Mutating a nanobody against an ASCH domain-containing protein

The target is an ASCH domain-containing protein: MISTEEYKRTDAQPELYTLLSTGRVLHLTLKRKWFEMIAKGIKTEEYREIKPYWTKRFKNFLVEQPFDYIIFKNGYAKNCPEMKVELLGIEFGESKVEWSGEKQKCYVLKLGKILYCNALM

The starting binder is a nanobody (VHH): EVKLVESGGGLVQPGGSLRLSCAASGSLSSLEMVGWYRQTPGKQRDLVADIVGDDLIDYGDSVKGRFTISRDNTKNTVYLQMNSLKPEDTAVYYCYGVGERGRLYWGQGTQVTVSS

Backbone model:
């Protein structure tokens, strides 16, 4: 697995940076429970409220240029656990209680392969 | 399947008004997000206005206060009322919709020209 940060850290890798630059990355933060469930392949969806902030962030995926990947972080510290996951699509649907703690109408982010994870699970 | 067809474009003087319509050939209610983008030659598309559901509306900064978007699911039509038109509003206006599964639909566009 190669992290997005490795592709962006050096001028010595311009071809790889160009490939990553054409792929868009969505950055999201998760509580530990949900992070671990995604990292283990148990949870295959992530959810966000249908509110102006998320609508503006996801509009680019839905209308203009899709995100290819999500970088999930568990926390806000500089070296917190993180993983890179394929984003297969964004749908309108309901969250699952077992994967979010509630049931509500939301944006549903459909997750694919885990491409990189730097956390001990 | 949904097809979107725009109408109501044309030539108008500055300060004038136009109402654009976007007719859906399927059920408009199957589209969770509907709206309008516009594009001038050689530039990227700009958001004009959109609606998620019935009431979550966003406007581009340059049209806020002058344009009003609405949807009428019983008539399968999205409207864009454009008032106080300026020459910089000249563009091709595209209707778009996003279905429940995230599928994107575009109309073919209608030309709006604001010129004296």
């Amino acid at each position: 697995m190669i992290s997005t940060e490795e592709y962006k850290r050096t001028d010595a890798q311009p071809e790889l940076y160009t490939l990553l630059s054409t792929g868009r990355v969505l950055h999201l933060t998760l509580k530990r429970k949900w992070f671990e469930m995604i990292a283990k392949g148990i949870k295959t969806e992530e959810y966000r409220e249908i509110k102006p902030y998320w609508t503006k962030r996801f509009k680019n995926f839905l209308v203009e240029q899709p995100f290819d990947y999500i970088i999930f972080k568990n926390g806000y510290a500089k070296n917190c656990p993180e993983m890179k996951v394929e984003l297969l699509g964004i749908e309108f649907g309901e969250s699952k209680v077992e994967w979010s703690g509630e049931k509500q109408k939301c944006y549903v982010l459909k997750l694919g392969k885990i491409l990189y994870c730097n956390a001990l699970m | 399947e949904v097809k979107l067809v725009e109408s109501g474009g044309g030539l108008v003087q500055p300060g004038g008004s136009l109402r654009l319509s976007c007719a859906a050939s399927g059920s408009l209610s199957s589209l969770e997000m509907v709206g309008w983008y516009r594009q001038t030659p050689g530039k990227q598309r700009d958001l004009v206005a959109d609606i998620v559901g019935d009431d979550l509306i966003d406007y581009g900064d340059s049209v806020k206060g002058r344009f009003t978007i609405s949807r009428d699911n019983t008539k399968n039509t999205v409207y864009l009322q454009m008032n106080s038109l300026k020459p910089e509003d000249t563009a091709v206006y595209y209707c778009y919709g996003v279905g429940e599964r995230g599928r994107l639909y575009w109309g073919q566009g209608t030309q709006v020209t604001v010129s004296s």

Numbering is sequential along each chain and follows no antibody scheme. Structures and effects on binding alike come from computational prediction, so they are plausible estimates and not measurements.

The site spans strand, loop and helical parts of the target. On a strand, target F92 meets E32 and M33 of the binder's CDR1 and the backbone of E100 in CDR3. In CDR2, L56 rests against target I50, K51 and P52, while D50 and D58 form salt bridges with helical target K59. Binder Y37, Y96, L104 and W106 surround target V63, and binder V98 meets target L62. Each mutant is made from and compared with the reference, the best design so far.

1. E100R is predicted to improve binding and becomes the reference. The backbone hydrogen bond to target F92 persists, and arginine also packs against that residue. Its long side chain and flat guanidinium group suit an aromatic neighbour, which may explain the gain.

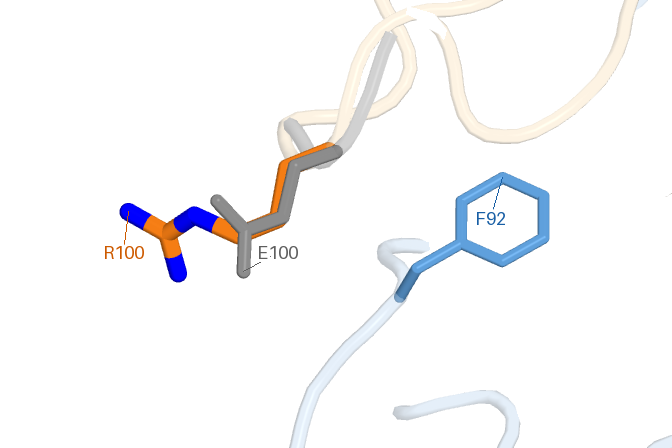
E100R beside target F92, with the old side chain in gray, the new one in orange and target residues in blue. These views use one predicted model apiece and draw its polar contacts as dashes; some don't hold up in repeat predictions, and the text doesn't count them.

2. R100K with R101K scores above the reference, and both are carried forward. K100 keeps the backbone bond to target F92 but gives up the packing. K101 retains arginine's salt bridge to target E91 and now also lies against it, while binder D58 gains a bridge to target K56. These additions may outweigh the loss, though neither mutation can be credited alone.

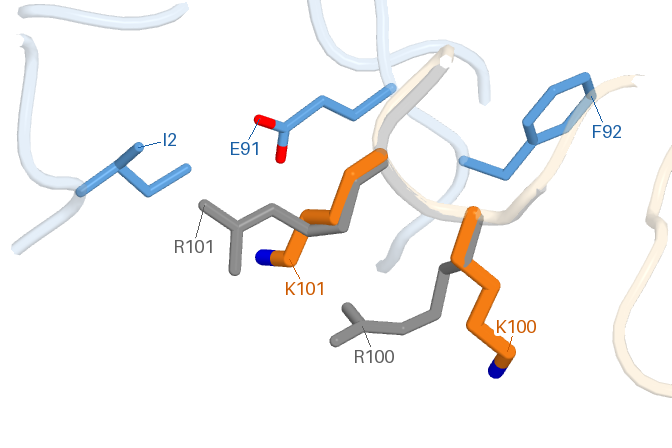
R100K and R101K with target I2, E91 and F92.

3. G102L with L104I is predicted to impair binding severely. In the reference, G102 grazes target L62 and I90, and L104 contacts target V63; the mutant cannot be placed reliably. Replacing glycine may crowd or restrict CDR3, but the branched isoleucine could also contribute.

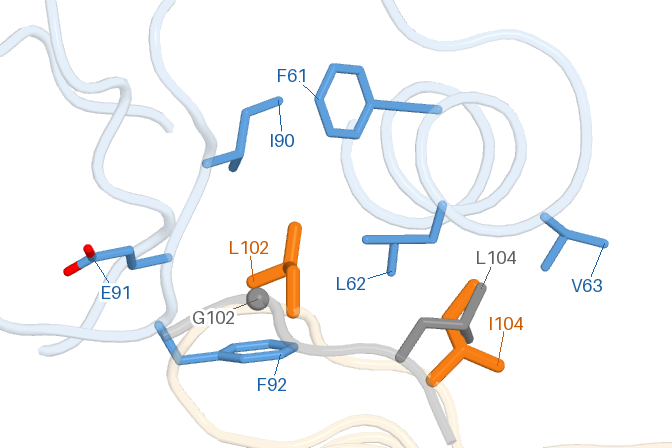
G102L and L104I with target residues including L62, V63 and I90.

4. V98I with L104P leaves predicted affinity about the same, and the reference stands. Isoleucine turns valine's marginal contacts with target L62 and F92 into proper packing, whereas proline loses leucine's hold on target V63 and only brushes L62. A gain might be offsetting a loss, or both might matter little.

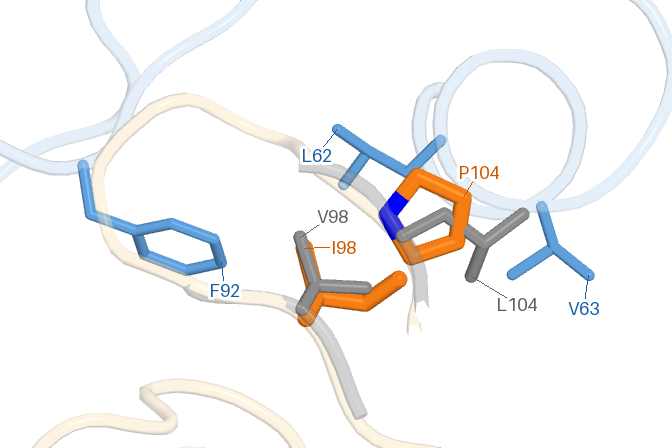
V98I and L104P with target L62, V63 and F92.

5. L56T with G99M scores far below the reference. Of target I50, K51 and P52, the smaller, more polar threonine keeps only I50, and methionine, like glycine, hardly reaches target F92. The binder shifts and brings its V52 and V98 onto F92. Poorer coverage of the target loop is a plausible part of the cost.

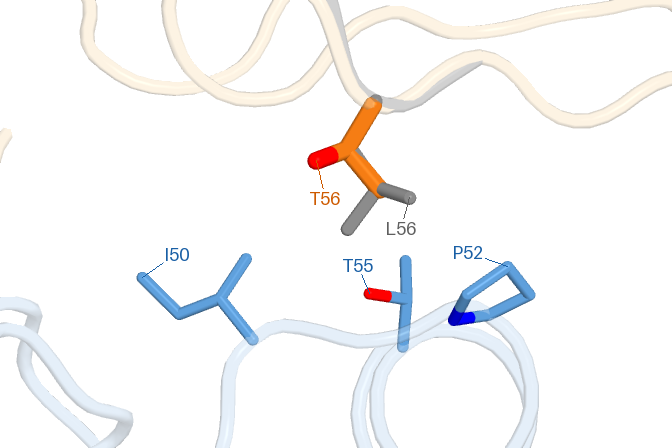
L56T with target I50, P52 and T55, the old binder laid onto the new pose.

6. L56I with Y96F lowers predicted affinity. Isoleucine keeps target I50 and P52 but loses K51, while phenylalanine still meets target V63, and binder V52 and V98 gain contact with target F92. Since both positions remain hydrophobic, leucine's shape or tyrosine's hydroxyl may matter.

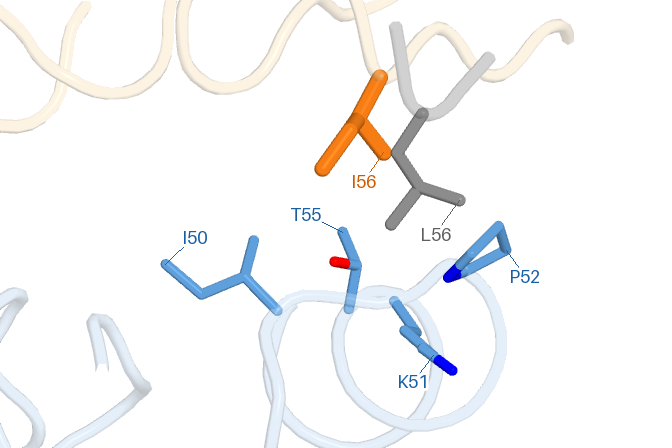
L56I with target I50, K51, P52 and T55.

7. E32W with K101L is predicted to impair binding greatly. Tryptophan extends the contact from target F92 to L62, I90 and E91. Leucine trades the salt bridge to E91 for a backbone hydrogen bond and packing on target K110. The binder moves and makes further contacts, but its M33 leaves F92 and its L56 leaves target I50 and K51. The new contacts apparently cannot replace the old.

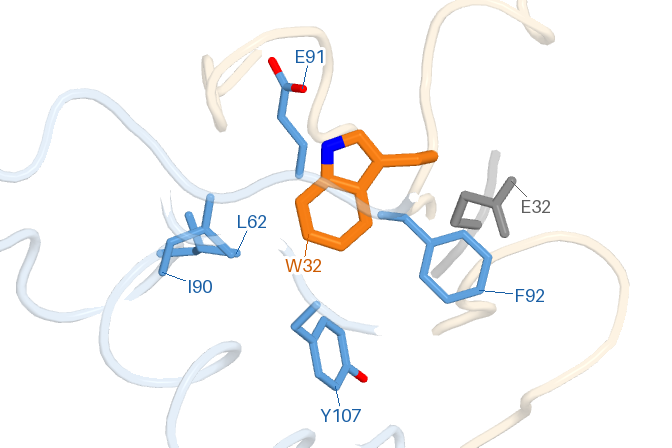
E32W with target L62, I90, E91, F92 and Y107.

8. D50E with Y96R gives much lower predicted affinity, and no dependable binding arrangement emerges. Glutamate keeps the charge that paired with target K59 but lengthens the side chain, while arginine puts a charge where tyrosine met nonpolar target V63. Either could be disruptive.

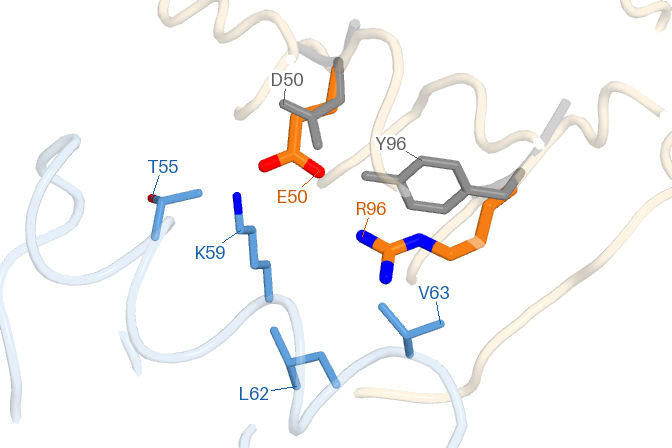
Y96R and D50E with target T55, K59, L62 and V63.

9. Y96L with K101P falls far below the reference in the prediction, with its placement uncertain. The mutations remove an aromatic ring beside target V63 and the charge that paired with target E91. Proline also constrains the backbone and may distort CDR3.

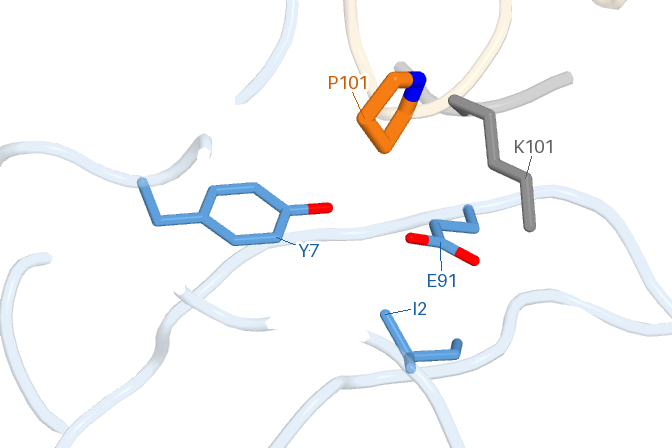
K101P with target I2, Y7 and E91, the mutant laid onto the earlier design's pose.

10. V52I with L56V is predicted to impair binding. Position 52 extends its reach from target I50 to T55 and F92, but the shorter V56 loses target K51 and P52, and binder D58 loses its bridge to target K56. As in mutants 5 and 6, a branch close to the backbone at 56 accompanies reduced coverage of this patch.

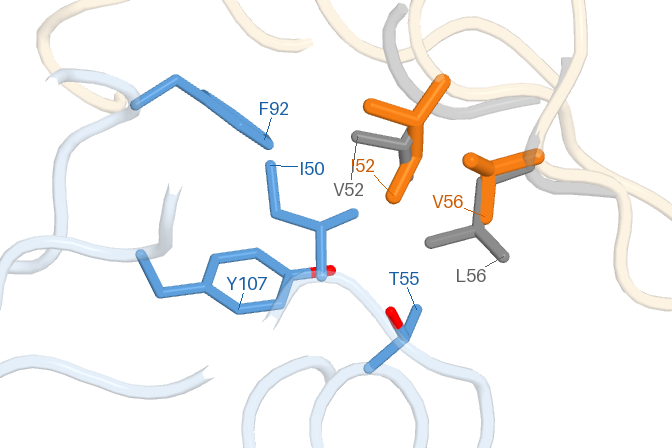
V52I and L56V with target I50, T55, F92 and Y107, the old binder laid onto the new pose.

11. Y96F with G102E scores far below the reference and yields no trustworthy complex. Phenylalanine could still contact target V63 in mutant 6, so suspicion falls on placing a charged side chain near nonpolar target L62 and I90. Mutant 3 also fits a need for glycine at 102, although neither isolates it.

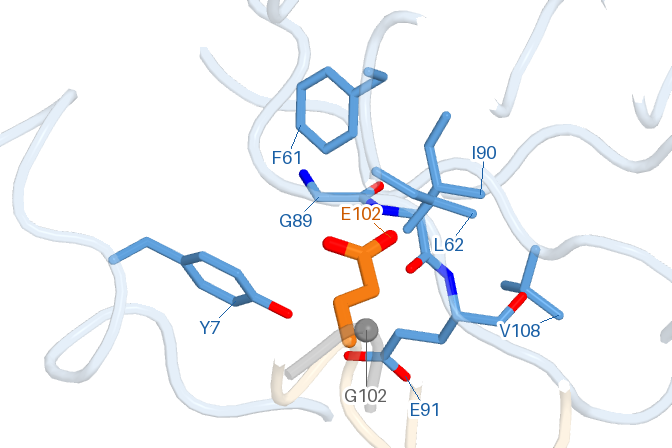
G102E with target residues including L62, I90 and E91, the mutant laid onto the earlier design's pose.

12. V52W with K101N sharply reduces predicted affinity, leaving the binding geometry unresolved. Tryptophan may be too large for the space valine occupies against target I50, and neutral asparagine cannot keep the salt bridge to target E91.

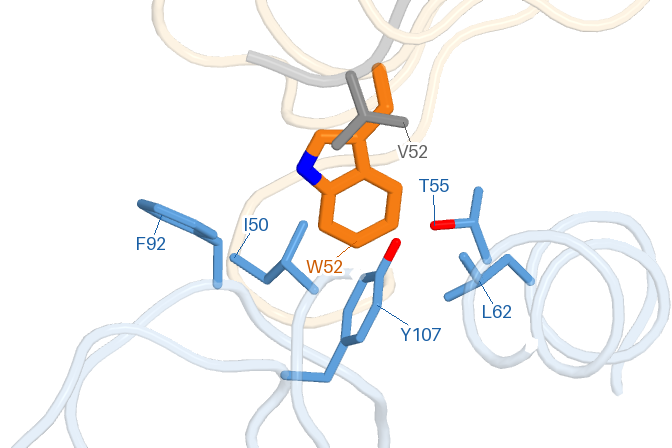
V52W with target I50, T55, L62, F92 and Y107.

13. V98I alone scores level with the reference and is not retained. The binder shifts, and isoleucine sits against target L62 where valine made only light contact. The extra methyl group brings no evident benefit, which suggests that L104P cost little in mutant 4.

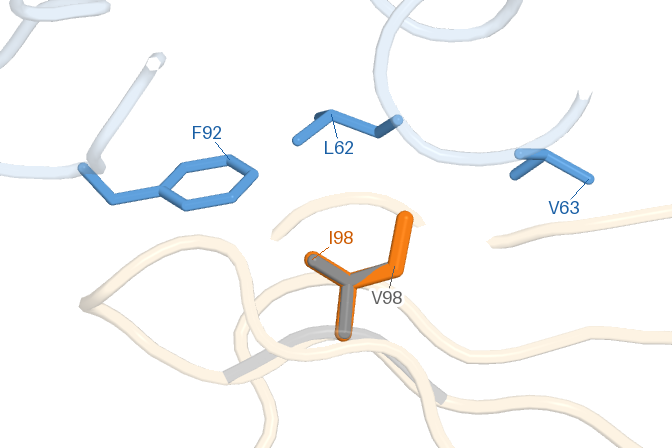
V98I with target L62, V63 and F92, the old binder laid onto the new pose.

14. E32W alone is predicted to impair binding. Tryptophan keeps target F92 and adds Y107, but the binder is displaced, with M33 leaving F92 and L56 leaving target I50 and K51. The same losses occur in mutant 7, suggesting that the bulky ring gains its contacts at the expense of others.

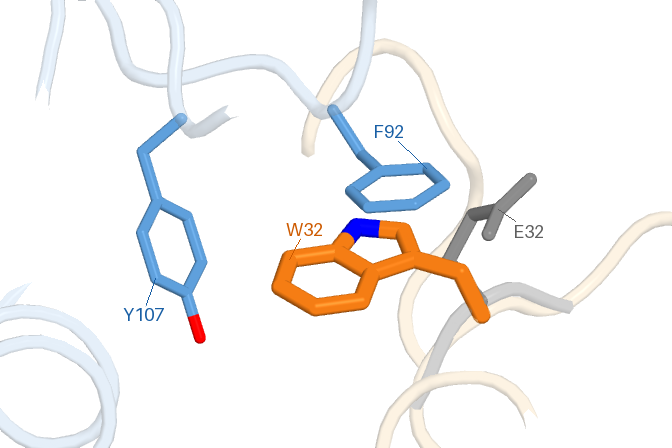
E32W with target F92 and Y107.

15. V52L with K100E has far lower predicted affinity, and its position on the target is unclear. Leucine reshapes the side chain that met target I50, while glutamate reverses a charge next to the binder lysine that pairs with target E91. Glutamate at 100 is also the less favored residue in the first comparison, but it allows a defined interface there, so V52L may share responsibility.

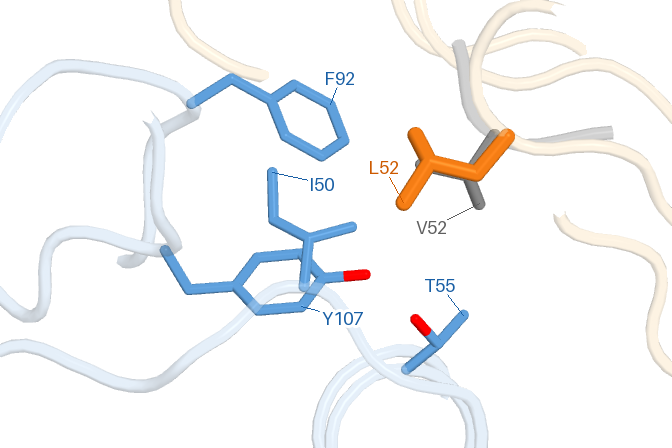
V52L with target I50, T55, F92 and Y107.

16. L56R with Y96F is predicted to impair binding strongly. Arginine still covers target I50, K51 and P52, and phenylalanine still meets target V63. The binder shifts, its L47 and V98 reaching target K59 and F92 respectively, while its D58 loses target K56. These contacts do not readily explain so large a drop, though a positive charge near target K51 may be unfavorable.

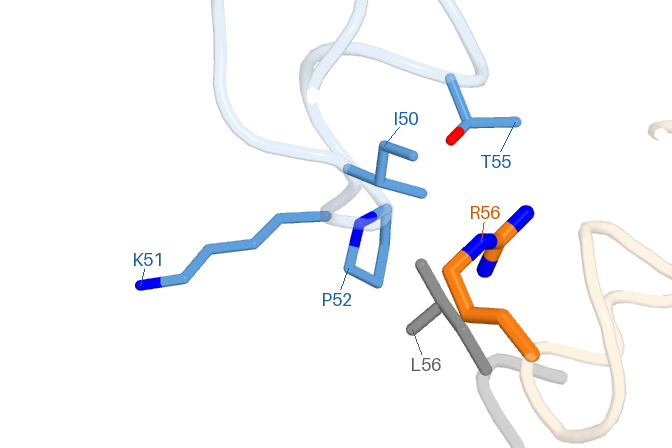
L56R with target I50, K51, P52 and T55.

17. S30R leaves predicted binding essentially unchanged and is not kept. Neither serine nor arginine makes a lasting contact with the target, so this CDR1 position appears to lie outside the interface.

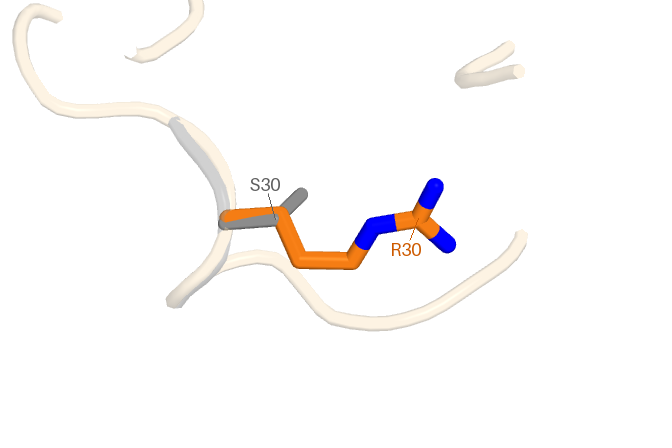
S30R, with no target residue close enough to be drawn.

18. E32R with G99N is predicted to improve binding and becomes the reference. Arginine keeps the contact with target F92, which asparagine, like glycine, only skims. Binder M33 gains target L62 and binder V52 gains target T55, although the bridge from binder D58 to target K56 is lost. The benefit may come from better packing nearby, and it cannot be assigned to either mutation.

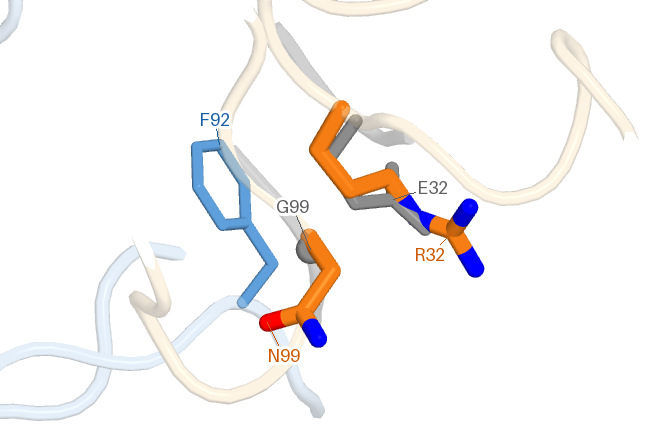
E32R and G99N with target F92.

The best design overall is mutant 18, which carries E32R, G99N, E100K and R101K relative to the start. It has a confidently modelled interface and is predicted to bind far better than the starting nanobody.

Its sequence is: EVKLVESGGGLVQPGGSLRLSCAASGSLSSLRMVGWYRQTPGKQRDLVADIVGDDLIDYGDSVKGRFTISRDNTKNTVYLQMNSLKPEDTAVYYCYGVNKKGRLYWGQGTQVTVSS

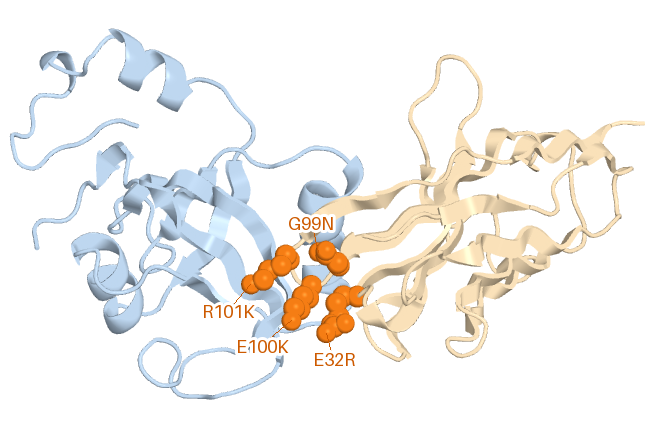
The final complex, with the target in pale blue, the binder in pale orange and side chains that differ from the start as orange spheres.

For this target, the predictions favor a binder that engages the E91 and F92 strand while keeping its hold on the loop and helical surface. At the strand, binder R32 and M33 pack against F92, K100 bonds to its backbone, and K101 pairs with E91. Every predicted improvement puts a long, basic side chain at one or more of positions 32, 100 and 101, with N99 accompanying R32.

Elsewhere, the favored binder keeps leucine at 56 against target K51, P52 and T55, and a compact valine at 52. Its D50 and D58 supply negative charge for target K59. Aromatic Y37, Y96 and W106 join L104 around target V63, with Y37 also hydrogen bonding to target E64. Position 98 accepts valine or isoleucine beside target L62.

The predictions argue against tryptophan at 32. With less certainty, because the mutations come in pairs, they also argue against replacing L56, Y96 or G102, enlarging D50 or V52, and removing the positive charge at 101. An acidic residue at 100 is likewise disfavored. Added contacts at one position appear to help little when they pull the binder away from those it already makes.